Student: The target is a DUF2508 domain-containing protein from Eubacteriales: MPTNTNHHYEADVYLRSSYSDLITEIALVRKEIEAADNLFQNASDPDLIDSYIFQGNAARKRYSFLIKQAKRTPALT

The starting binder is a nanobody: QWQLVESGGGLVQAGGSLRLSCTASGFTFSSRIMGWYRQTAGNEREWVAFINTKGAAAYADSVKGRFTISRDNAKNTVYLQMNSLKPEDTAVYYCAAQRRAGGIITDELIYWGQGTPVTVSS

Predicted complex (target, then binder):
């Protein structure tokens, strides 16, 4: 059944590639959160503290979005 | 088993004050960033304040100058002193703890308290 096999393989590669891109983005955002939280922990200047907290909170929102997207990817659940 | 127990919520008139407390157990409190979030009906939780392990604090713009976060490591307790309360401060307030020392703070990797309701009447 060669014709349907090629379509199946391309769909599987597409789904794995899309999920792989999502996992990569999640890993990058986790590093952004880690950097912001570490900067907050070591900061003493009030303006820098505020900056690092906003940076971390923005990244947490993006992280939450990406986690929700990952949970909606049924090929990998 | 970890636990966060909040108290101090209630009904207060605008301009009034409340002090929230959150007592932690089941993890090393002194090594955690601690915080407060709040949530109104139909909205996601909103960050209010964080306090790091050295006592440095950060606040959302909407509460700066009115709210003070503090911690007492001997009592495993974080506090939120809320002064000059406004009706828009009405929410359920949640204690939050960094799940792992030095770890990231995310909705899935944070310890949440049960929430304590605060109502500020005009």

How does it sit?

Tutor: Every structure and binding effect here comes from computation, not measurement. Numbering runs sequentially along each chain, without an antibody scheme. The site is mostly helical. Binder Ile33, Phe50 and Asn52 gather around target Phe40, while Asn52 and Thr53 hydrogen-bond to target Gln41. CDR3 lies against target Arg30, Asp37 and Tyr63, and the framework adds packing and salt bridges.

Student: The first round puts histidine in place of the binder's Ala58 and glutamine in place of its Ile104. What happens?

Tutor: Ala58 touches target Ile53, and Ile104 touches target Arg30, Ile33 and Glu34. Computed binding goes down, with no reliable pose. Polar side chains may suit these partly hydrophobic spots poorly.

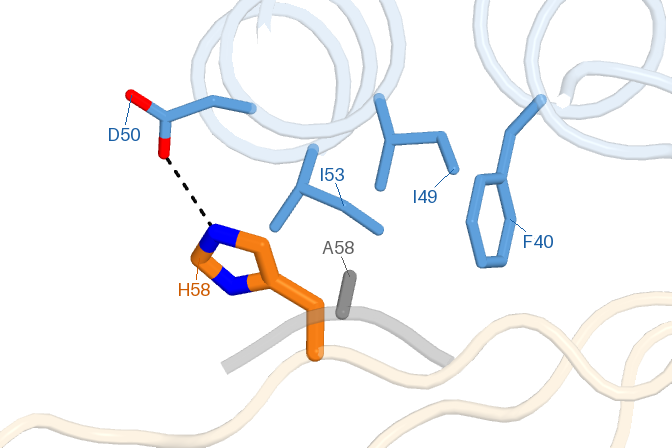
Histidine (orange) in place of Ala58 (gray), with target Phe40 and Ile53 in blue. These views use one predicted model apiece and draw its polar contacts as dashes; the description keeps to bonds found in a majority of the models.

Student: What about tyrosine in place of both Ile33 and Phe50, valine in place of Asn52 and tryptophan in place of Leu109?

Tutor: The first three surround target Phe40, and Leu109 grazes target Arg30. The set is predicted to be very harmful. No dependable pose emerges, though crowding or lost hydrogen bonds could be responsible.

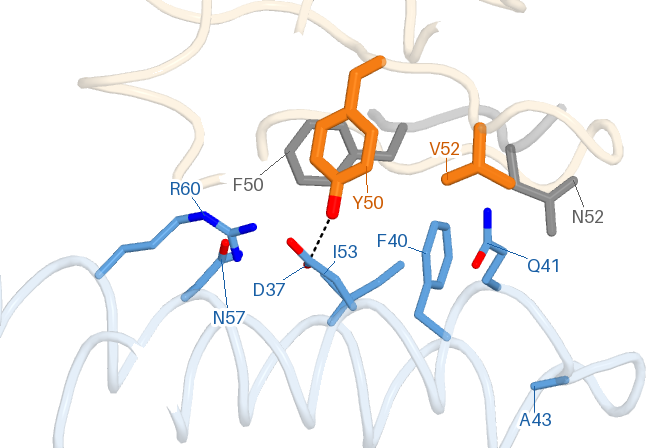
Valine in place of Asn52 and tyrosine in place of Phe50, near target Phe40 and Ile53.

Student: And valine in place of binder Ile33, with threonine in place of Ile105?

Tutor: Ile33 rests on target Phe40, and Ile105's backbone hydrogen-bonds to target Asp37 and Arg60. Computed binding goes down sharply, leaving the placement uncertain. Both swaps remove hydrophobic surface, which may matter.

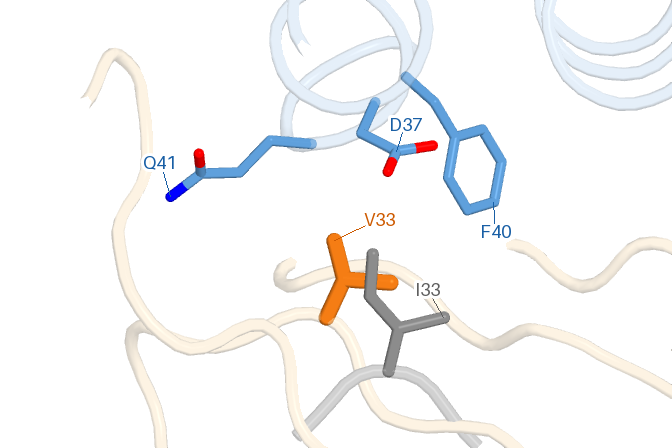
Valine in place of binder Ile33, beside target Asp37, Phe40 and Gln41.

Student: Serine in place of Ile110?

Tutor: This CDR3 residue has no steady target contact. The swap is predicted to be helpful and joins the baseline, the best design so far. Serine makes no steady contact either, but binder Ile33, Phe50 and Leu109 gain packing against target Asp37, Arg60 and Arg30 respectively, while Ile105 stops packing against Asp37. Perhaps the loop settles differently.

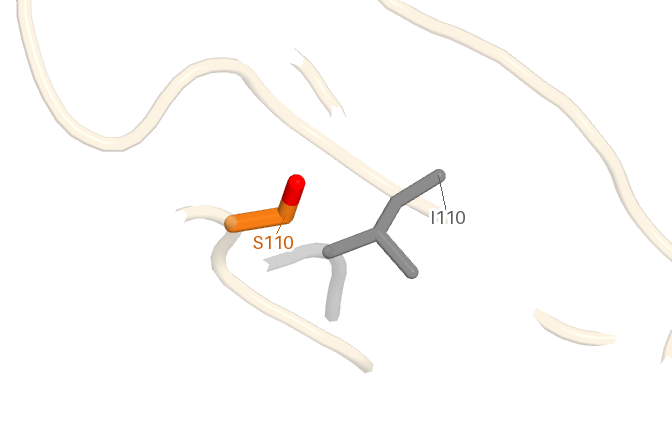
Serine in place of Ile110, with no target residue close enough to draw.

Student: How about valine in place of Ile33, leucine in place of Ala58, glutamine in place of Gly102 and phenylalanine in place of Thr106?

Tutor: Ile33 now covers target Asp37, Phe40 and Gln41. Ala58 meets target Ile53, Gly102 skims target Asn38, and Thr106 leans on target Tyr63. This is expected to hurt badly. Despite new hydrogen bonds elsewhere, Val33 loses Asp37, Phe106 loses Tyr63 and binder Phe50 leaves Phe40, so disrupted packing is a plausible cause.

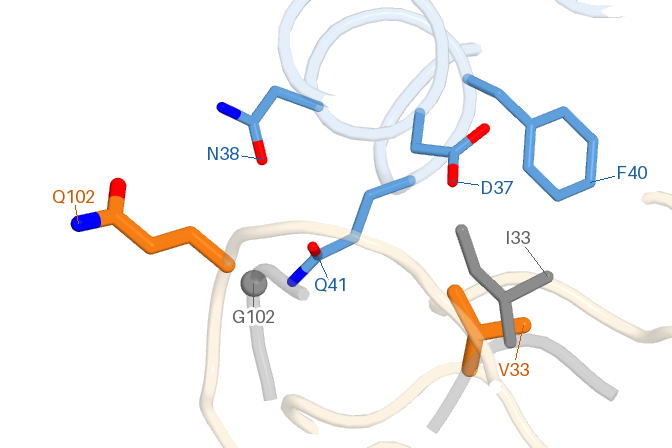
Valine in place of binder Ile33 and glutamine in place of Gly102, near target Asp37 and Gln41.

Student: Valine in place of Ile104?

Tutor: Ile104 lies against target Ile33 and Glu34. The swap is predicted to be harmless but no improvement, so the baseline stays. Valine keeps both contacts, suggesting the extra carbon adds little.

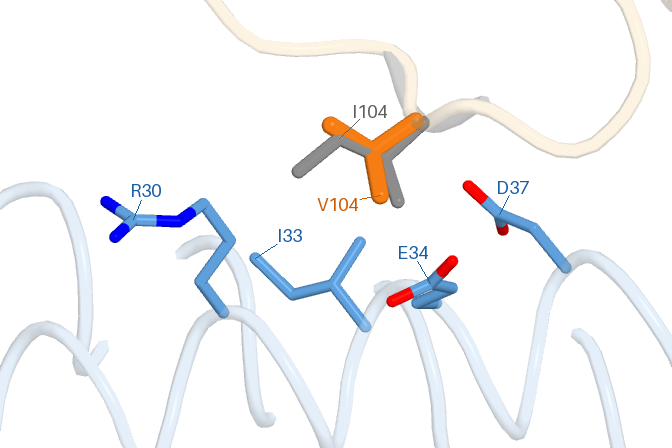
Valine in place of Ile104, beside target Ile33 and Glu34.

Student: Suppose we have tyrosine in place of Ile51, glycine in place of Asn52, and valine in place of both Ala56 and Gln98?

Tutor: Asn52 now hydrogen-bonds to the backbone of target Phe40 and Ala43, while the others only brush that region. Computed binding goes down steeply, without a trustworthy pose. Glycine cannot supply side-chain hydrogen bonds, though any of the swaps may contribute.

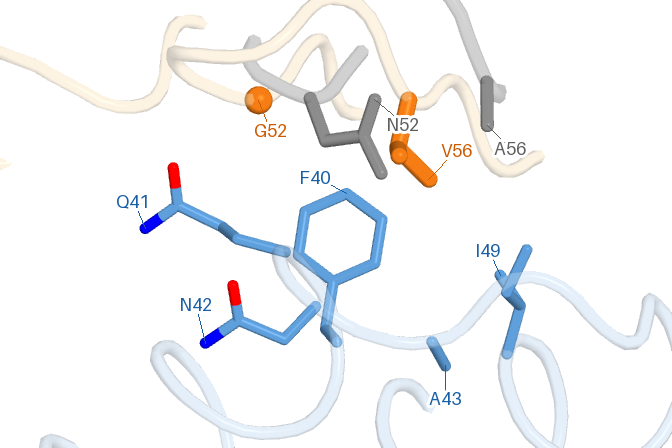
Glycine in place of Asn52 and valine in place of Ala56, near target Phe40 and Ala43.

Student: And just isoleucine in place of Asn52?

Tutor: Besides those backbone bonds, Asn52 packs against target Phe40 and Gln41. The swap is predicted to be very harmful, and the pose becomes unclear. A branched hydrocarbon probably leaves the target's polar backbone without a partner.

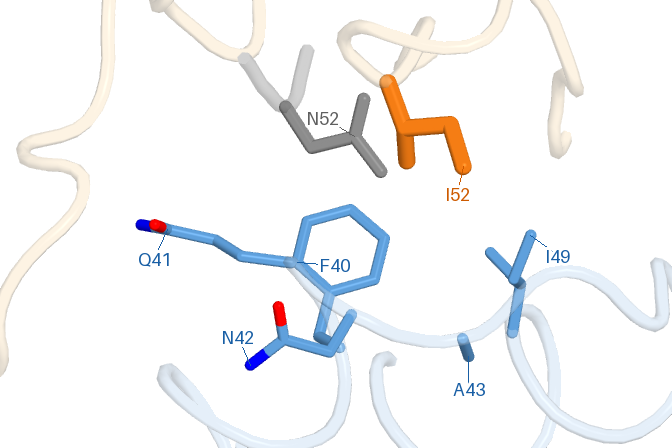
Isoleucine in place of Asn52, beside target Phe40, Gln41 and Ala43.

Student: What of tyrosine in place of Lys54 and methionine in place of Ala57?

Tutor: The originals lightly touch target Asn42 and Ile49 respectively. The pair is expected to hurt greatly. Tyr54 reaches target Gln41, but binder Ser31 and Ile33 lose their hold on it, and Asn52 loses its bond to target Ala43. The added bulk may displace more useful contacts.

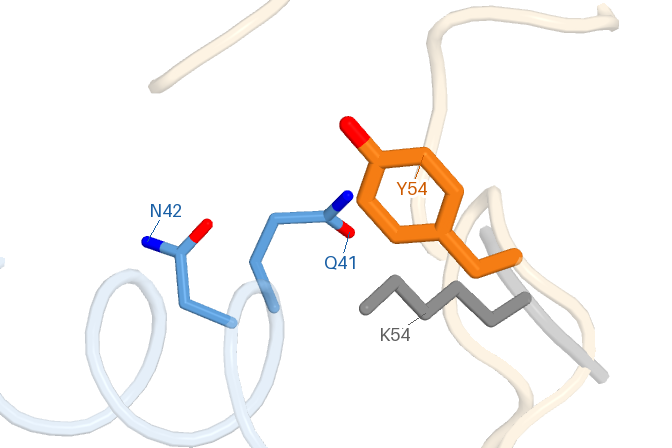
Tyrosine in place of Lys54, near target Gln41 and Asn42.

Student: Leucine in place of binder Ile33, with arginine in place of Thr106?

Tutor: Ile33 spans target Asp37, Phe40 and Gln41, and Thr106 meets target Tyr63. Computed binding goes down a long way. Arg106 keeps Tyr63, while Leu33 loses Gln41. Isoleucine's shape may matter, but so may arginine's size and charge.

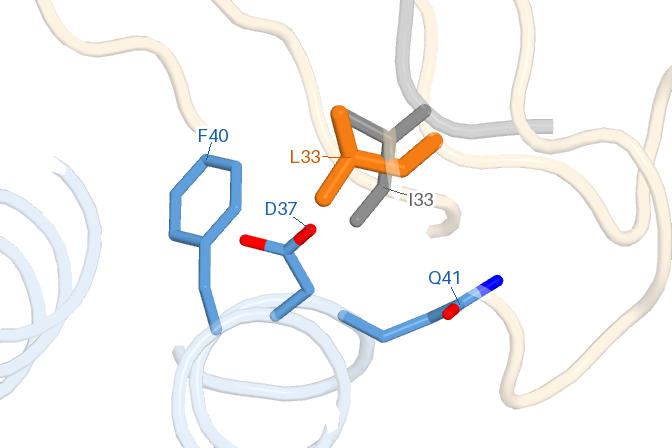
Leucine in place of binder Ile33, beside target Asp37, Phe40 and Gln41.

Student: Tyrosine in place of Ala56, and aspartate in place of Glu108?

Tutor: Ala56 scarcely reaches target Phe40, Ala43 and Ile49, and Glu108 hydrogen-bonds to target Tyr63. Computed binding goes up, and both swaps enter the baseline. Tyr56 lies against target Ser44 and Ile49, while Asp108 keeps the Tyr63 bond and packs there too. Either snugger fit could explain the gain.

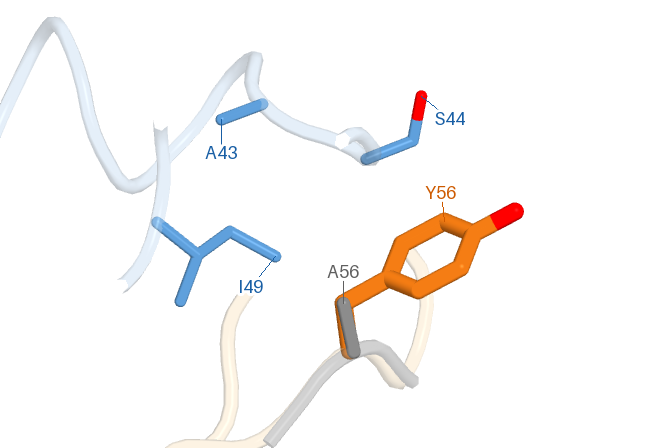
Tyrosine in place of Ala56, near target Ala43, Ser44 and Ile49.

Student: What does leucine in place of Asn52 do?

Tutor: Asn52 still bonds to the backbone of target Phe40 and Ala43. This is expected to hurt severely, and no convincing pose results. Leucine is close to asparagine in size, which points to the missing amide.

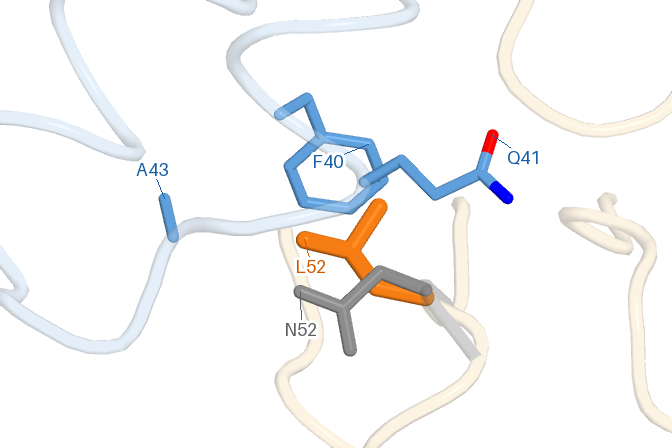
Leucine in place of Asn52, laid onto the earlier pose beside target Phe40, Gln41 and Ala43.

Student: Phenylalanine in place of Ile105?

Tutor: Ile105 holds target Asp37 and Arg60 through its backbone. The swap is predicted to be harmful. Those bonds vanish, as does binder Arg100's salt bridge to target Glu34. The ring may push the loop out of position.

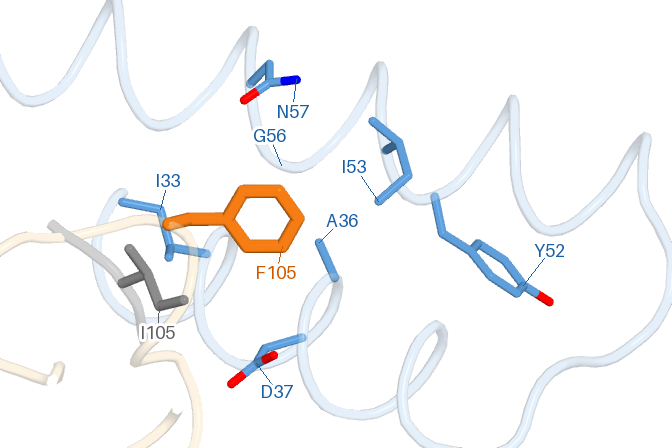
Phenylalanine in place of Ile105, near target Ile33, Asp37 and Ile53.

Student: Now take leucine in place of Asn52, phenylalanine in place of Tyr56, tryptophan in place of Ala57 and valine in place of Asp108.

Tutor: Asn52 bonds to the target backbone, Tyr56 covers target Ser44 and Ile49, Ala57 grazes that isoleucine, and Asp108 bonds to target Tyr63. Computed binding goes down heavily, with the pose unresolved. Leu52 alone has a similar effect, so this round says little about the others.

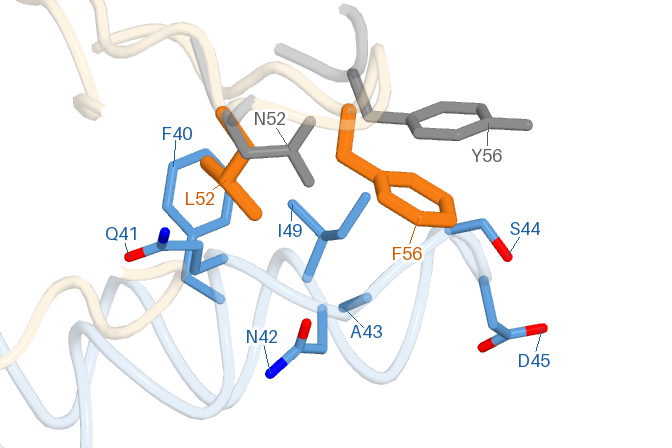
Phenylalanine in place of Tyr56 and leucine in place of Asn52, laid onto the earlier pose near target Phe40 and Ile49.

Student: And tyrosine in place of both Arg100 and Ile105, arginine in place of Gly102 and asparagine in place of Asp108?

Tutor: Arg100 pairs with target Glu34, which Gly102 brushes. Ile105 bonds to target Asp37 and Arg60, and Asp108 to target Tyr63. The combination is expected to hurt. The pose shifts and Tyr100 meets Asp37, but the other three positions lose steady contact, probably outweighing that gain.

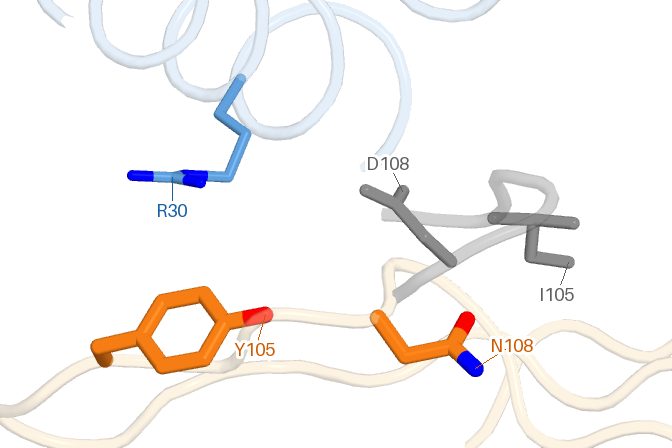
Tyrosine in place of Ile105 and asparagine in place of Asp108, with the old binder laid onto the new pose near target Arg30.

Student: Threonine in place of Asn52?

Tutor: Asn52 supplies both packing and backbone bonds around target Phe40. Computed binding goes down, though less than with leucine or isoleucine. Threonine still packs against target Phe40 and Gln41 but loses the bonds, suggesting its hydroxyl cannot stand in for the longer amide.

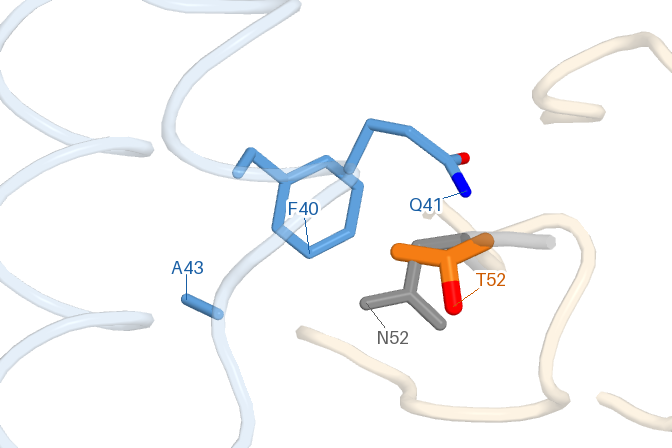
Threonine in place of Asn52, beside target Phe40, Gln41 and Ala43.

Student: What about lysine in place of Arg32, serine in place of Thr53, glutamate in place of Gln98 and phenylalanine in place of Ser110?

Tutor: Thr53 rests on target Gln41, Gln98 just reaches it, and the other two lack steady contacts. Together the swaps are expected to help, and all join the baseline. Ser53 hydrogen-bonds to Gln41, Lys32 grazes it, and Phe110 lies against target Arg60, although Glu98 approaches the like-charged target Asp37. The pose shifts: Arg100 trades its salt bridge for packing against target Glu34 and a bond to target Asn38, and Ile104 loses its packing. The rearrangement may explain the gain, but no single swap can be credited.

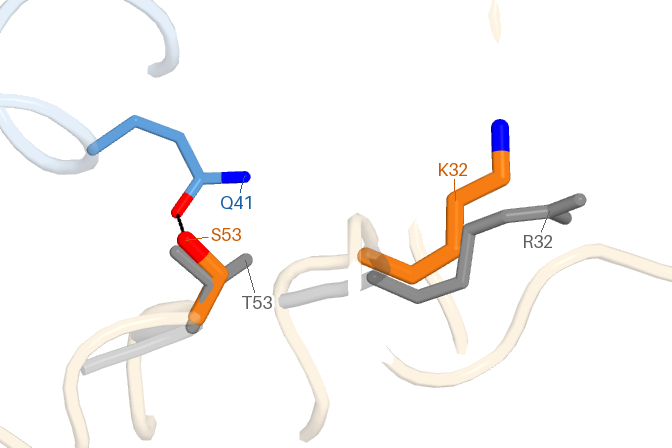
Serine in place of Thr53 and lysine in place of Arg32, near target Gln41.

Student: Which design comes out best overall?

Tutor: This one, with a confidently modelled interface and computed binding far above the start: QWQLVESGGGLVQAGGSLRLSCTASGFTFSSKIMGWYRQTAGNEREWVAFINSKGYAAYADSVKGRFTISRDNAKNTVYLQMNSLKPEDTAVYYCAAERRAGGIITDDLFYWGQGTPVTVSS

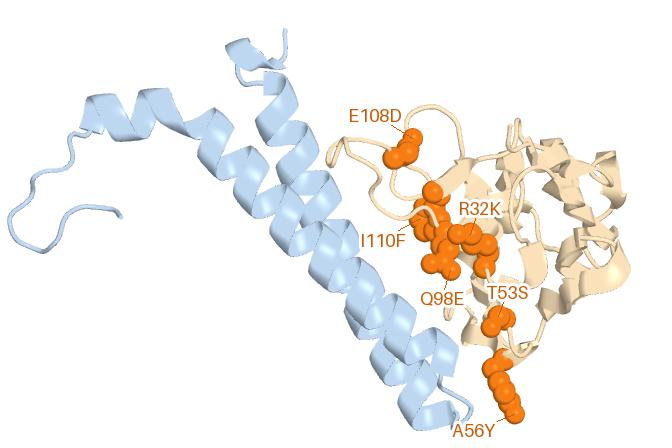
The final complex, with the target pale blue, the binder pale orange and side chains that differ from the start as orange spheres.

Student: So what does this target want from a binder?

Tutor: The predictions most clearly favor asparagine at binder position 52, bonding to the backbone of target Phe40 and Ala43. Around it they favor keeping the binder's hydrophobic Ile33 and Phe50 against Phe40. Tyrosine at 56, serine at 53 and aspartate at 108 also fit, though each arrives with other swaps. At 110, serine is favored over isoleucine, and phenylalanine suits the shifted pose. There CDR3 offers backbone hydrogen bonds to target Arg30 and Tyr63, with aliphatic packing from binder Ile105 and Leu109.

The predictions argue against leucine, isoleucine or threonine at 52 and an aromatic ring at 105. Less certainly, since those swaps come in groups, they disfavor replacing binder Ile33 or adding bulk at 54, 57 and 58.